A lysine on one strand of the target, an 8-oxo-dGTP diphosphatase from Bacillota, offers a positive charge amid hydrophobic and polar neighbours. The binder that meets it is a nanobody, numbered here sequentially along its chain. All structures and binding effects are predictions from computer-built interfaces, and none is measured.

Target: MITVTAAIIVSNRKVLITKRSENMSIPNLWEFPGGKLKENESLEDCVVREINEELRVRIKVLRHFTTNHHRYDFGYIKLISFITKIESGFIELKEHADIKWVGVDDLSNYKFAPADIPVVRKLEEEGIWASIQD

Starting nanobody: EVKLVESGGGLVQPGGSLRLSCAASGSISSLLDIGWYRQTPGKQRDLVADIIEGKYLEYGDSVKGRFTISRDNTKNTVYLQMNSLKPEDTAVYYCYGDTRRGKEYWGQGTQVTVSS

Predicted complex (target, then binder):
């Protein structure tokens, strides 16, 4: 089982989604950005590091959002998602094909990677504001 | 290396309570998370409760508000307090732990039966 962190980056009542490039596994699908946990690294440090590497911004973790499991042909993953906000920097696309700021009610217009679907469903059910105000 | 041993299962009437214990041999600090799954016949194991990095709590939707997971740092033990039990809570309950490298540890399971 592989542990992966993801960031739900919130700004102005919207969340940031990123599109996987043609060169990645499961290409051209949307996801919440993040990456694999390293040994001797906290989950919060992992998600902060991954977002800085991929988008060139520093985020602050506000809270844990959800944990879900997904089985791909190449392995079983545990996806741990955090509500976050940008503290500093300007987004710079390094590896992803596209980004969009999307309201929660509009997330259903995008095709997500299978592992991200439960995260989208929870956002639709609970909304951003309930998660932030806790 | 970690070994997980459950206790506290049994037969209980609807509306009753049980407290499950999971004693860990070896250091709990080597685990990314520790918690509880349950399995009914013919179904996959479902999340009941999890403590992630000693601070983030996750519950299965069907048990929120009725079950509470807790940890005794001095006894290397995790507890599941189960209140307002229903017949659909009948299952084998497994203690579960996972490392940062994805090594899984499972207990042997303890049966919980909710019936009049």
């Amino acid at each position: 089982m592989i542990t992966v962190t993801a960031a739900i980056i919130v700004s102005n009542r919207k969340v940031l989604i990123t599109k996987r490039s043609e060169n990645m596994s499961i290409p051209n699908l949307w996801e919440f950005p993040g990456g694999k946990l390293k040994e001797n690294e906290s989950l919060e440090d992992c998600v902060v590091r991954e977002i800085n590497e991929e988008l060139r911004v520093r985020i602050k973790v506000l809270r844990h959002f959800t944990t879900n499991h997904h089985r791909y042909d190449f392995g079983y993953i545990k996806l741990i998602s955090f509500i976050t906000k940008i503290e500093s920097g300007f987004i710079e696309l390094k590896e992803h094909a596209d980004i969009k700021w999307v309201g929660v009610d509009d997330l259903s217009n995008y095709k997500f990677a299978p592992a991200d679907i439960p995260v989208v469903r929870k956002l639709e059910e609970e909304g951003i504001w309930a998660s932030i105000q806790d | 290396e970690v070994k997980l041993v459950e206790s506290g299962g049994g037969l209980v009437q609807p509306g009753g309570s049980l407290r499950l214990s999971c004693a860990a041999s070896g250091s709990i600090s080597s685990l990314l998370d520790i918690g509880w799954y349950r399995q009914t016949p013919g179904k996959q194991r479902d999340l009941v409760a999890d403590i992630i990095e000693g601070k983030y709590l996750e519950y299965g939707d069907s048990v929120k508000g009725r079950f509470t997971i807790s940890r005794d740092n001095t006894k290397n033990t995790v507890y599941l307090q189960m209140n307002s039990l229903k017949p659909e809570d009948t299952a084998v309950y497994y203690c579960y732990g996972d490392t940062r490298r994805g090594k899984e540890y499972w207990g042997q399971g303890t049966q919980v039966t909710v019936s009049s």

At the start, the binder's Asp33 and Asp98 form salt bridges with that lysine, Lys78. Its CDR2 loop lies against target Leu43, His64 and Phe82, while CDR3 reaches Met1 and the loop from Leu37 to Glu41. Every swap is in the binder, and each mutant is built on the current lead, the best design so far.

## Positions 53 and 58

Problem: Does p.Glu53Asp + p.Glu58Leu, in CDR2, undermine the starting design?

Solution: Yes, predicted binding is far worse. Glu53 rests against target Ser42 and Leu43 and hydrogen-bonds to the Leu43 backbone, which a shorter aspartate may not reach. Leucine also removes a charge at 58. The mutant has no reliable pose, and neither swap can be blamed alone.

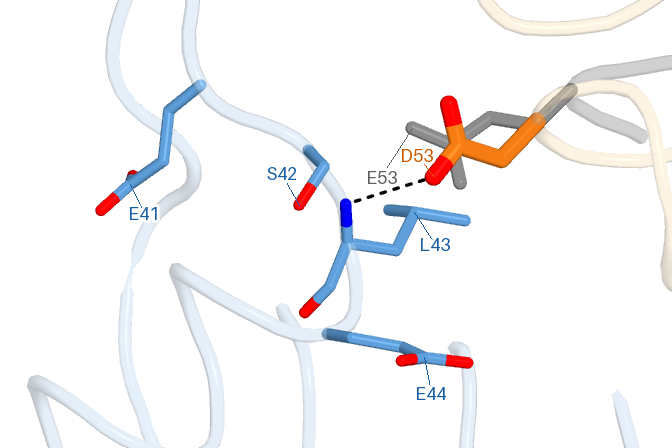
The p.Glu53Asp swap near target Ser42 and Leu43, with the old side chain gray, the new one orange and target residues blue. These views use one predicted model apiece and draw its polar contacts as dashes; the description keeps to bonds found in a majority of the models.

## Two loops together

Problem: Does p.Glu53Thr + p.Glu58Tyr + p.Arg100Tyr + p.Arg101His outperform the current lead?

Solution: No, it is predicted to fall far behind. Besides altering CDR2, it replaces two CDR3 arginines: Arg100, which bonds to the target's Glu41 backbone, and Arg101, which pairs with Glu39. No dependable pose emerges to separate the effects.

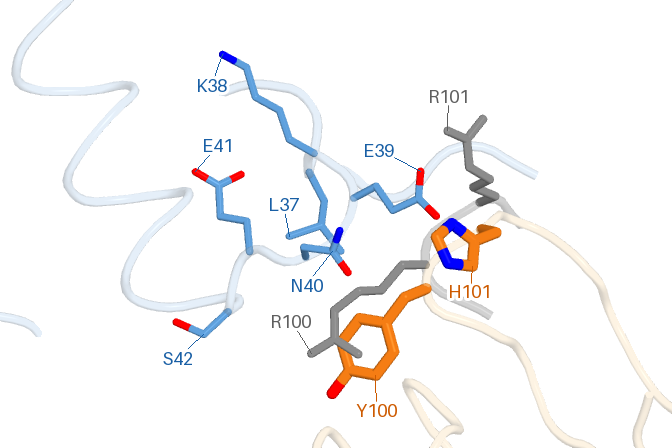
The p.Arg100Tyr + p.Arg101His swaps, overlaid on the earlier pose beside target Leu37 to Ser42.

## Position 58

Problem: What is the verdict on p.Glu58Asp?

Solution: Favourable: predicted binding improves, and this becomes the current lead. Glu58 only grazes target His64, Thr66 and Thr67, whereas Asp58 settles against His64. Binder Ile52 moves from Thr67 to His64, and Asp98 gains Met1. The same charge on a shorter arm seems to fit better, although Leu32 loses target Thr3 and Leu37, and binder Asp61 nears the like-charged Glu126.

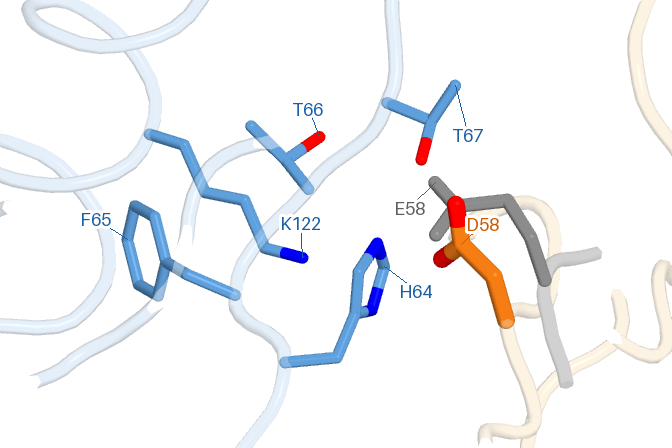
The p.Glu58Asp swap beside target His64, Thr66 and Thr67.

## Positions 28 and 58

Problem: Is p.Ile28Val + p.Asp58Glu a neutral change?

Solution: No, it is predicted to be detrimental. Position 28, in CDR1, makes no lasting target contact with either side chain. The restored glutamate lies against Thr67 instead of His64, and binder Lys55 loses a salt bridge to target Glu44. Since this reverses the previous gain, position 58 is the likelier cause.

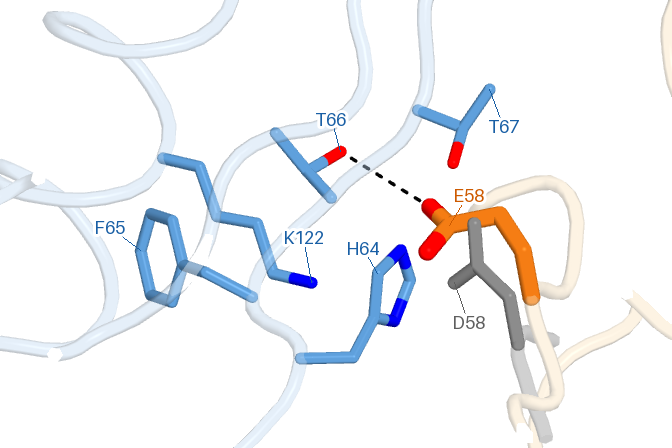
The p.Asp58Glu swap beside target His64 and Thr67.

## CDR2 and position 102

Problem: Does p.Lys55Asn + p.Leu57Tyr + p.Asp58Leu + p.Gly102Val undermine the current lead?

Solution: Yes, severely, in the prediction. Asparagine cannot keep Lys55's salt bridge to target Glu44, and leucine removes the acid beside His64. Bulk also arrives at 57 and 102, which only brush His64 and Met1 respectively. Without a credible pose, the cause stays open.

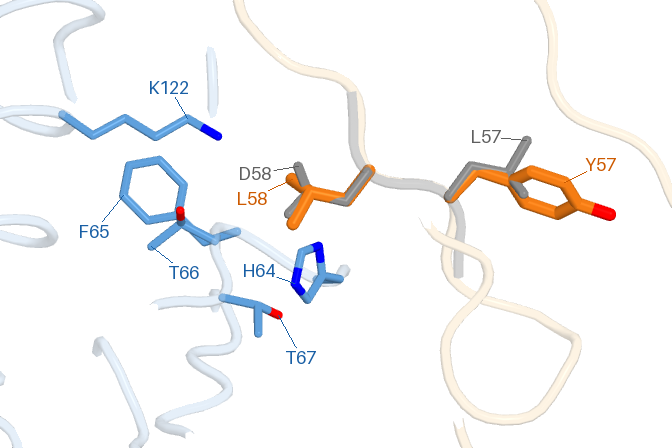
The p.Asp58Leu + p.Leu57Tyr swaps, overlaid on the earlier pose near target His64 to Thr67.

## Position 100

Problem: Is it correct to say that p.Arg100His outperforms the current lead?

Solution: No, predicted binding is much poorer, with no reliable pose. Arg100 lies along target Leu37 and bonds to the Glu41 backbone. In this setting, the shorter histidine may be unable to do both.

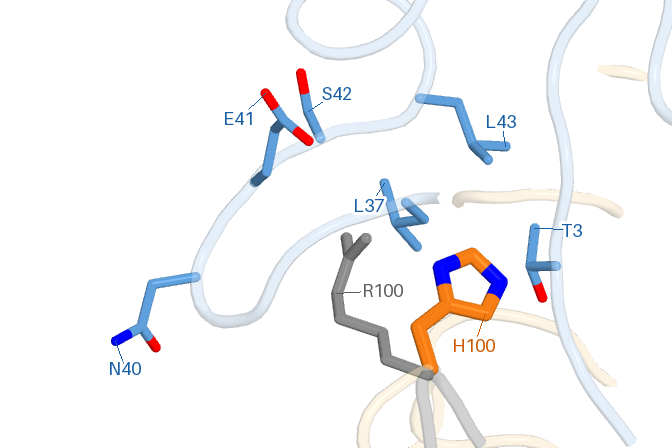
The p.Arg100His swap near target Leu37 and Glu41.

## Positions 32 and 101

Problem: What is the verdict on p.Leu32Ile + p.Arg101Ala?

Solution: Favourable: modelled binding improves, and both swaps are carried forward. In CDR1, Ile32 contacts target Leu37 where Leu32 contacted Leu43. Ala101 still touches Glu39 but gives up the salt bridge. The pose shifts, bringing framework Tyr37 against target Met1 and Tyr76 and Asp33 against Lys78, while the Lys55–Glu44 pairing is lost. The new packing may outweigh the lost charge pairs, though neither swap is isolated.

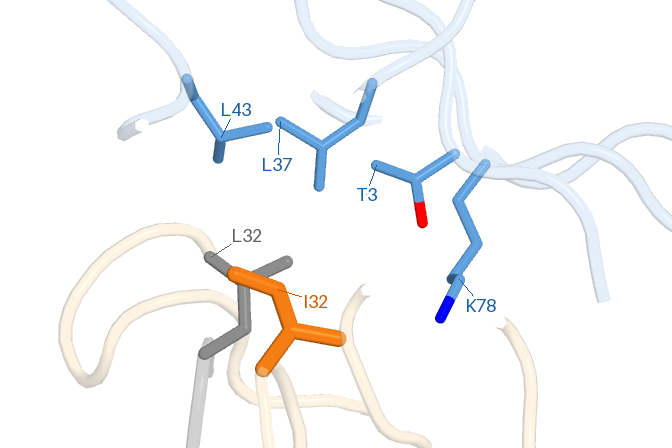
The p.Leu32Ile swap among target Thr3, Leu37 and Leu43.

## All three loops

Problem: Is p.Ile28Val + p.Tyr56Phe + p.Tyr96Leu + p.Arg100His neutral for binding?

Solution: No, it is predicted to be beneficial, and all four swaps join the current lead. Phe56 keeps target Leu43, His64, Thr67 and Phe82, a largely hydrophobic patch suited to a plain ring, but loses Ile80. Leu96 retains Met1, Val28 has no steady contact, and framework Gln44 gains target Arg71.

His100 keeps Leu37 and the Glu41 backbone bond and adds Glu39. The same swap fared badly alone, so its effect appears to depend on the shifted pose or the accompanying swaps. No single one earns the credit.

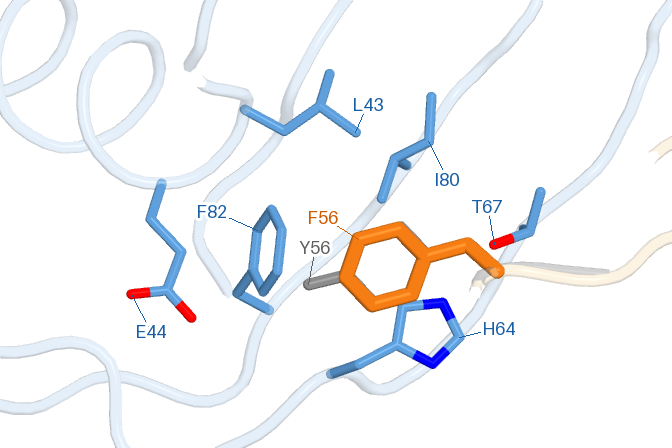
The p.Tyr56Phe swap among target Leu43, His64, Thr67 and Phe82.

## Positions 33 and 58

Problem: Does p.Asp33Phe + p.Asp58Thr undermine the current lead?

Solution: Yes, predicted binding drops sharply, and no trustworthy pose remains. Phenylalanine cannot replace Asp33's salt bridge to Lys78. Asp58 by now lies along target Thr67, Asn68 and His69, hydrogen-bonding to both the backbone and side chain of His69, which threonine may not manage. Either loss could be responsible.

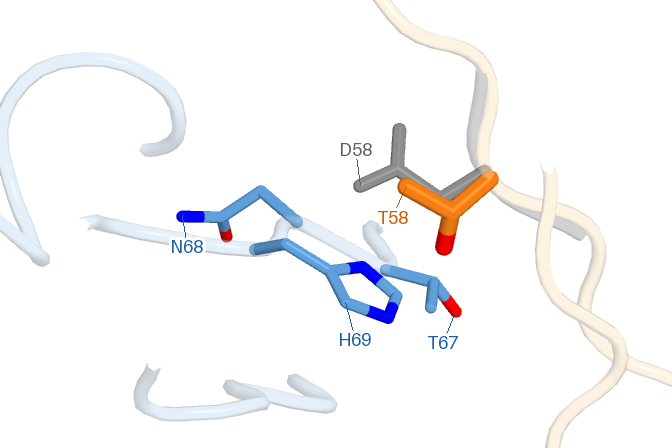
The p.Asp58Thr swap, overlaid on the earlier pose beside target Thr67, Asn68 and His69.

## Glycine at 58

Problem: Does p.Asp58Gly outperform the current lead?

Solution: No, it is predicted to do far worse, with no settled pose. Glycine has no side chain to offer target His69 and also loosens the backbone. This lone swap suggests that Asp58 is an anchor.

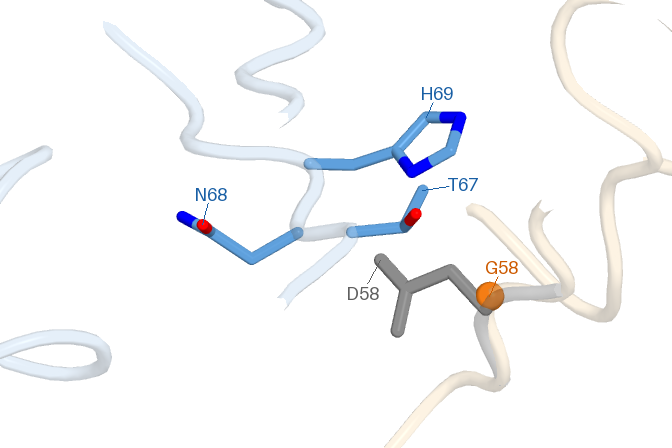
The p.Asp58Gly swap, overlaid on the earlier pose beside target Thr67 to His69.

## Positions 33, 57, 98 and 100

Problem: What is the verdict on p.Asp33Ile + p.Leu57Ile + p.Asp98Leu + p.His100Gly?

Solution: Strongly unfavourable for predicted binding. Both acids that pair with target Lys78 become hydrophobic, and glycine removes the ring lying against Leu37 and Glu39. Leu57 only skims Thr67. Stranding the lysine's charge is a plausible cause, but there is no reliable pose to check.

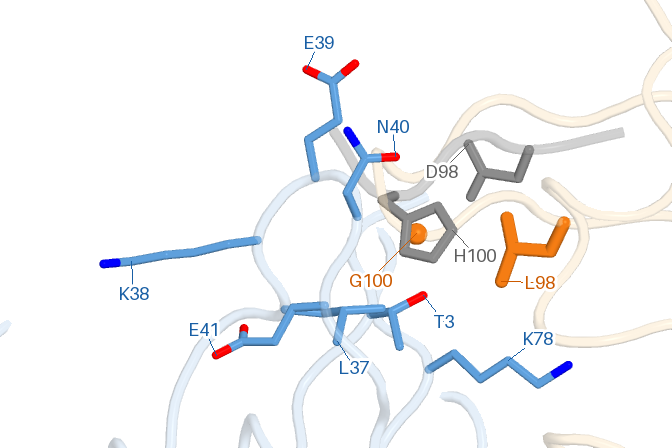
The p.His100Gly + p.Asp98Leu swaps near target Leu37, Glu39, Glu41 and Lys78.

## Position 53

Problem: Is p.Glu53Ser a neutral change?

Solution: No, it is predicted to be highly detrimental and yields no convincing pose. Glu53 both touches target Leu43 and accepts a hydrogen bond from its backbone. Serine is probably too short, which also fits the poor mutants carrying aspartate or threonine here.

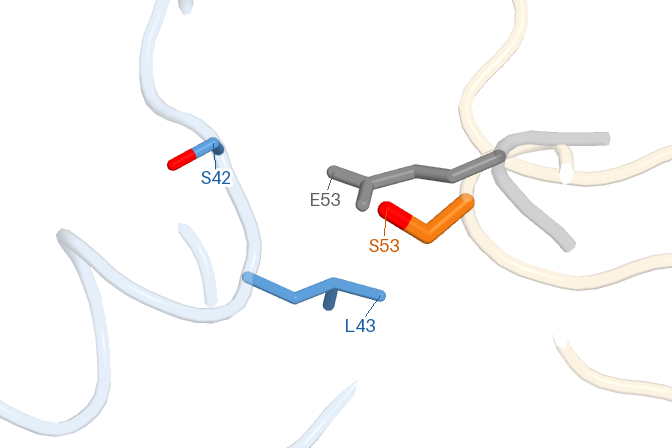
The p.Glu53Ser swap, overlaid on the earlier pose beside target Ser42 and Leu43.

## Positions 102 and 104

Problem: Does p.Gly102Ala + p.Glu104Tyr, in CDR3, undermine the current lead?

Solution: Yes, by a wide predicted margin, leaving the pose uncertain. Gly102's backbone and Glu104's side chain both hydrogen-bond to the backbone of target Met1. Alanine may disfavour a shape that glycine permits, or tyrosine may be a poor substitute for the carboxylate.

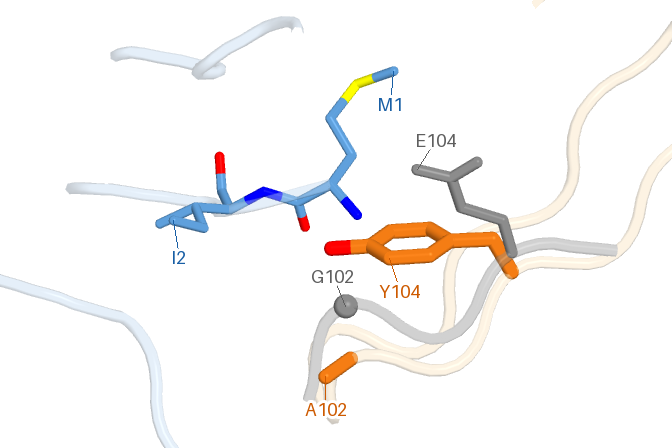
The p.Gly102Ala + p.Glu104Tyr swaps, overlaid on the earlier pose near target Met1 and Ile2.

## Four polar swaps

Problem: Is it correct to say that p.Asp50Asn + p.Asp58Ser + p.Gly102Ser + p.Glu104Asp outperforms the current lead?

Solution: No, modelled binding is far weaker, without a dependable pose. Asp50 and Asp58 in CDR2 both bond to target His69, while Gly102 and Glu104 hold Met1. The replacements can all form hydrogen bonds, but their altered charge, reach or flexibility may spoil the geometry. Their shares cannot be separated.

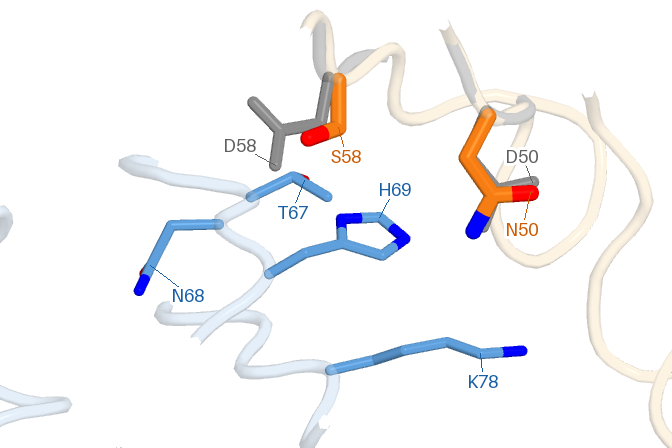
The p.Asp58Ser + p.Asp50Asn swaps, overlaid on the earlier pose near target His69 and Lys78.

## Position 98

Problem: What is the verdict on p.Asp98Gly?

Solution: Very unfavourable in the prediction, with no firm pose. In CDR3, Asp98 touches target Met1 and pairs with Lys78. Glycine removes both contacts and adds flexibility, and Asp33 apparently cannot compensate.

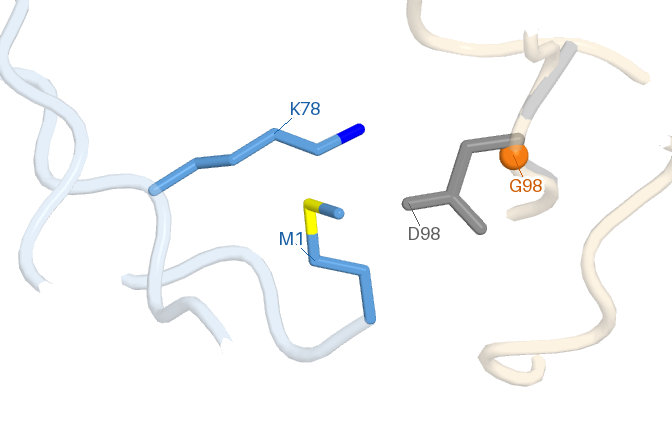
The p.Asp98Gly swap, overlaid on the earlier pose near target Met1 and Lys78.

## Position 33

Problem: Is p.Asp33Glu neutral for binding?

Solution: No, it is predicted to be very harmful, and no reliable pose is found. Asp33 fits against target Lys78 and forms a salt bridge. Glutamate keeps the charge, so its extra methylene probably crowds the site or misplaces the carboxylate.

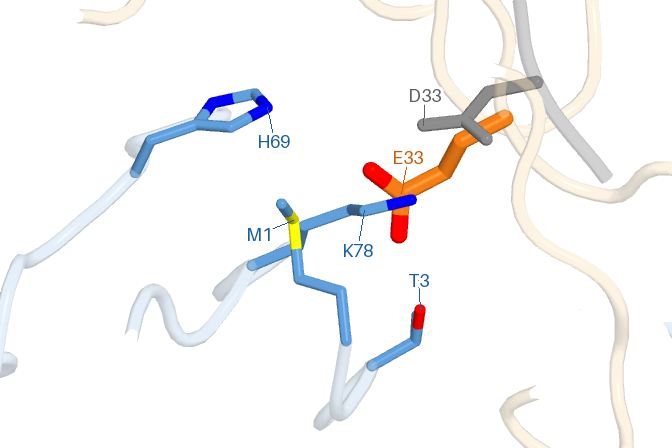
The p.Asp33Glu swap near target Met1, Thr3, His69 and Lys78.

## The resulting design

The best design carries p.Ile28Val + p.Leu32Ile + p.Tyr56Phe + p.Glu58Asp + p.Tyr96Leu + p.Arg100His + p.Arg101Ala. It is predicted to bind far better than the start, with a confidently modelled interface.

Final nanobody: EVKLVESGGGLVQPGGSLRLSCAASGSVSSLIDIGWYRQTPGKQRDLVADIIEGKFLDYGDSVKGRFTISRDNTKNTVYLQMNSLKPEDTAVYYCLGDTHAGKEYWGQGTQVTVSS

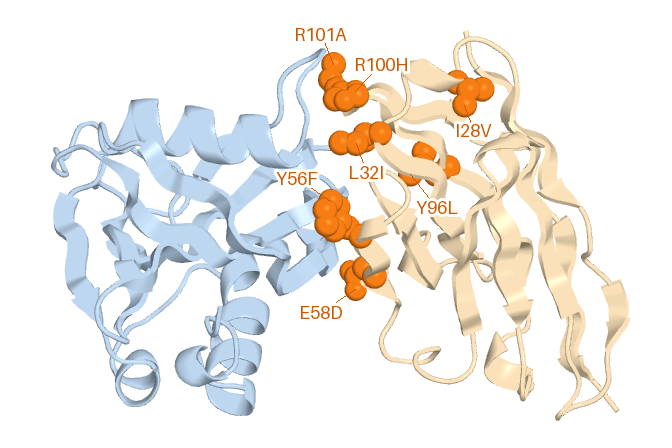
The whole final complex, with the target pale blue, the binder pale orange and side chains that differ from the start as orange spheres.

## What the target asks for

The predictions favour acids of particular lengths: aspartates at binder positions 33 and 98 for target Lys78, aspartate at 58 for His69, and glutamate at 53 for the Leu43 backbone. Single swaps support each of these. Asp50 at His69, and Gly102 and Glu104 at Met1, also look worth keeping, though they are changed only in combinations.

Around these polar contacts, the favoured design puts hydrophobic side chains: Ile32 against target Leu37 and Leu43, Ile52 against Lys78 and Ile80, Phe56 against Leu43 and Phe82, and Leu96 against Met1. Its framework contributes too, with Tyr37 and Leu47 on target Tyr76, and Gln44 and Asp46 at Arg71. Histidine at 100 suits the Leu37–Glu41 loop only in some settings, and the salt bridge from 101 appears dispensable.

The predictions argue against removing the key acids, trimming them to serine or glycine, or assuming that aspartate and glutamate are interchangeable.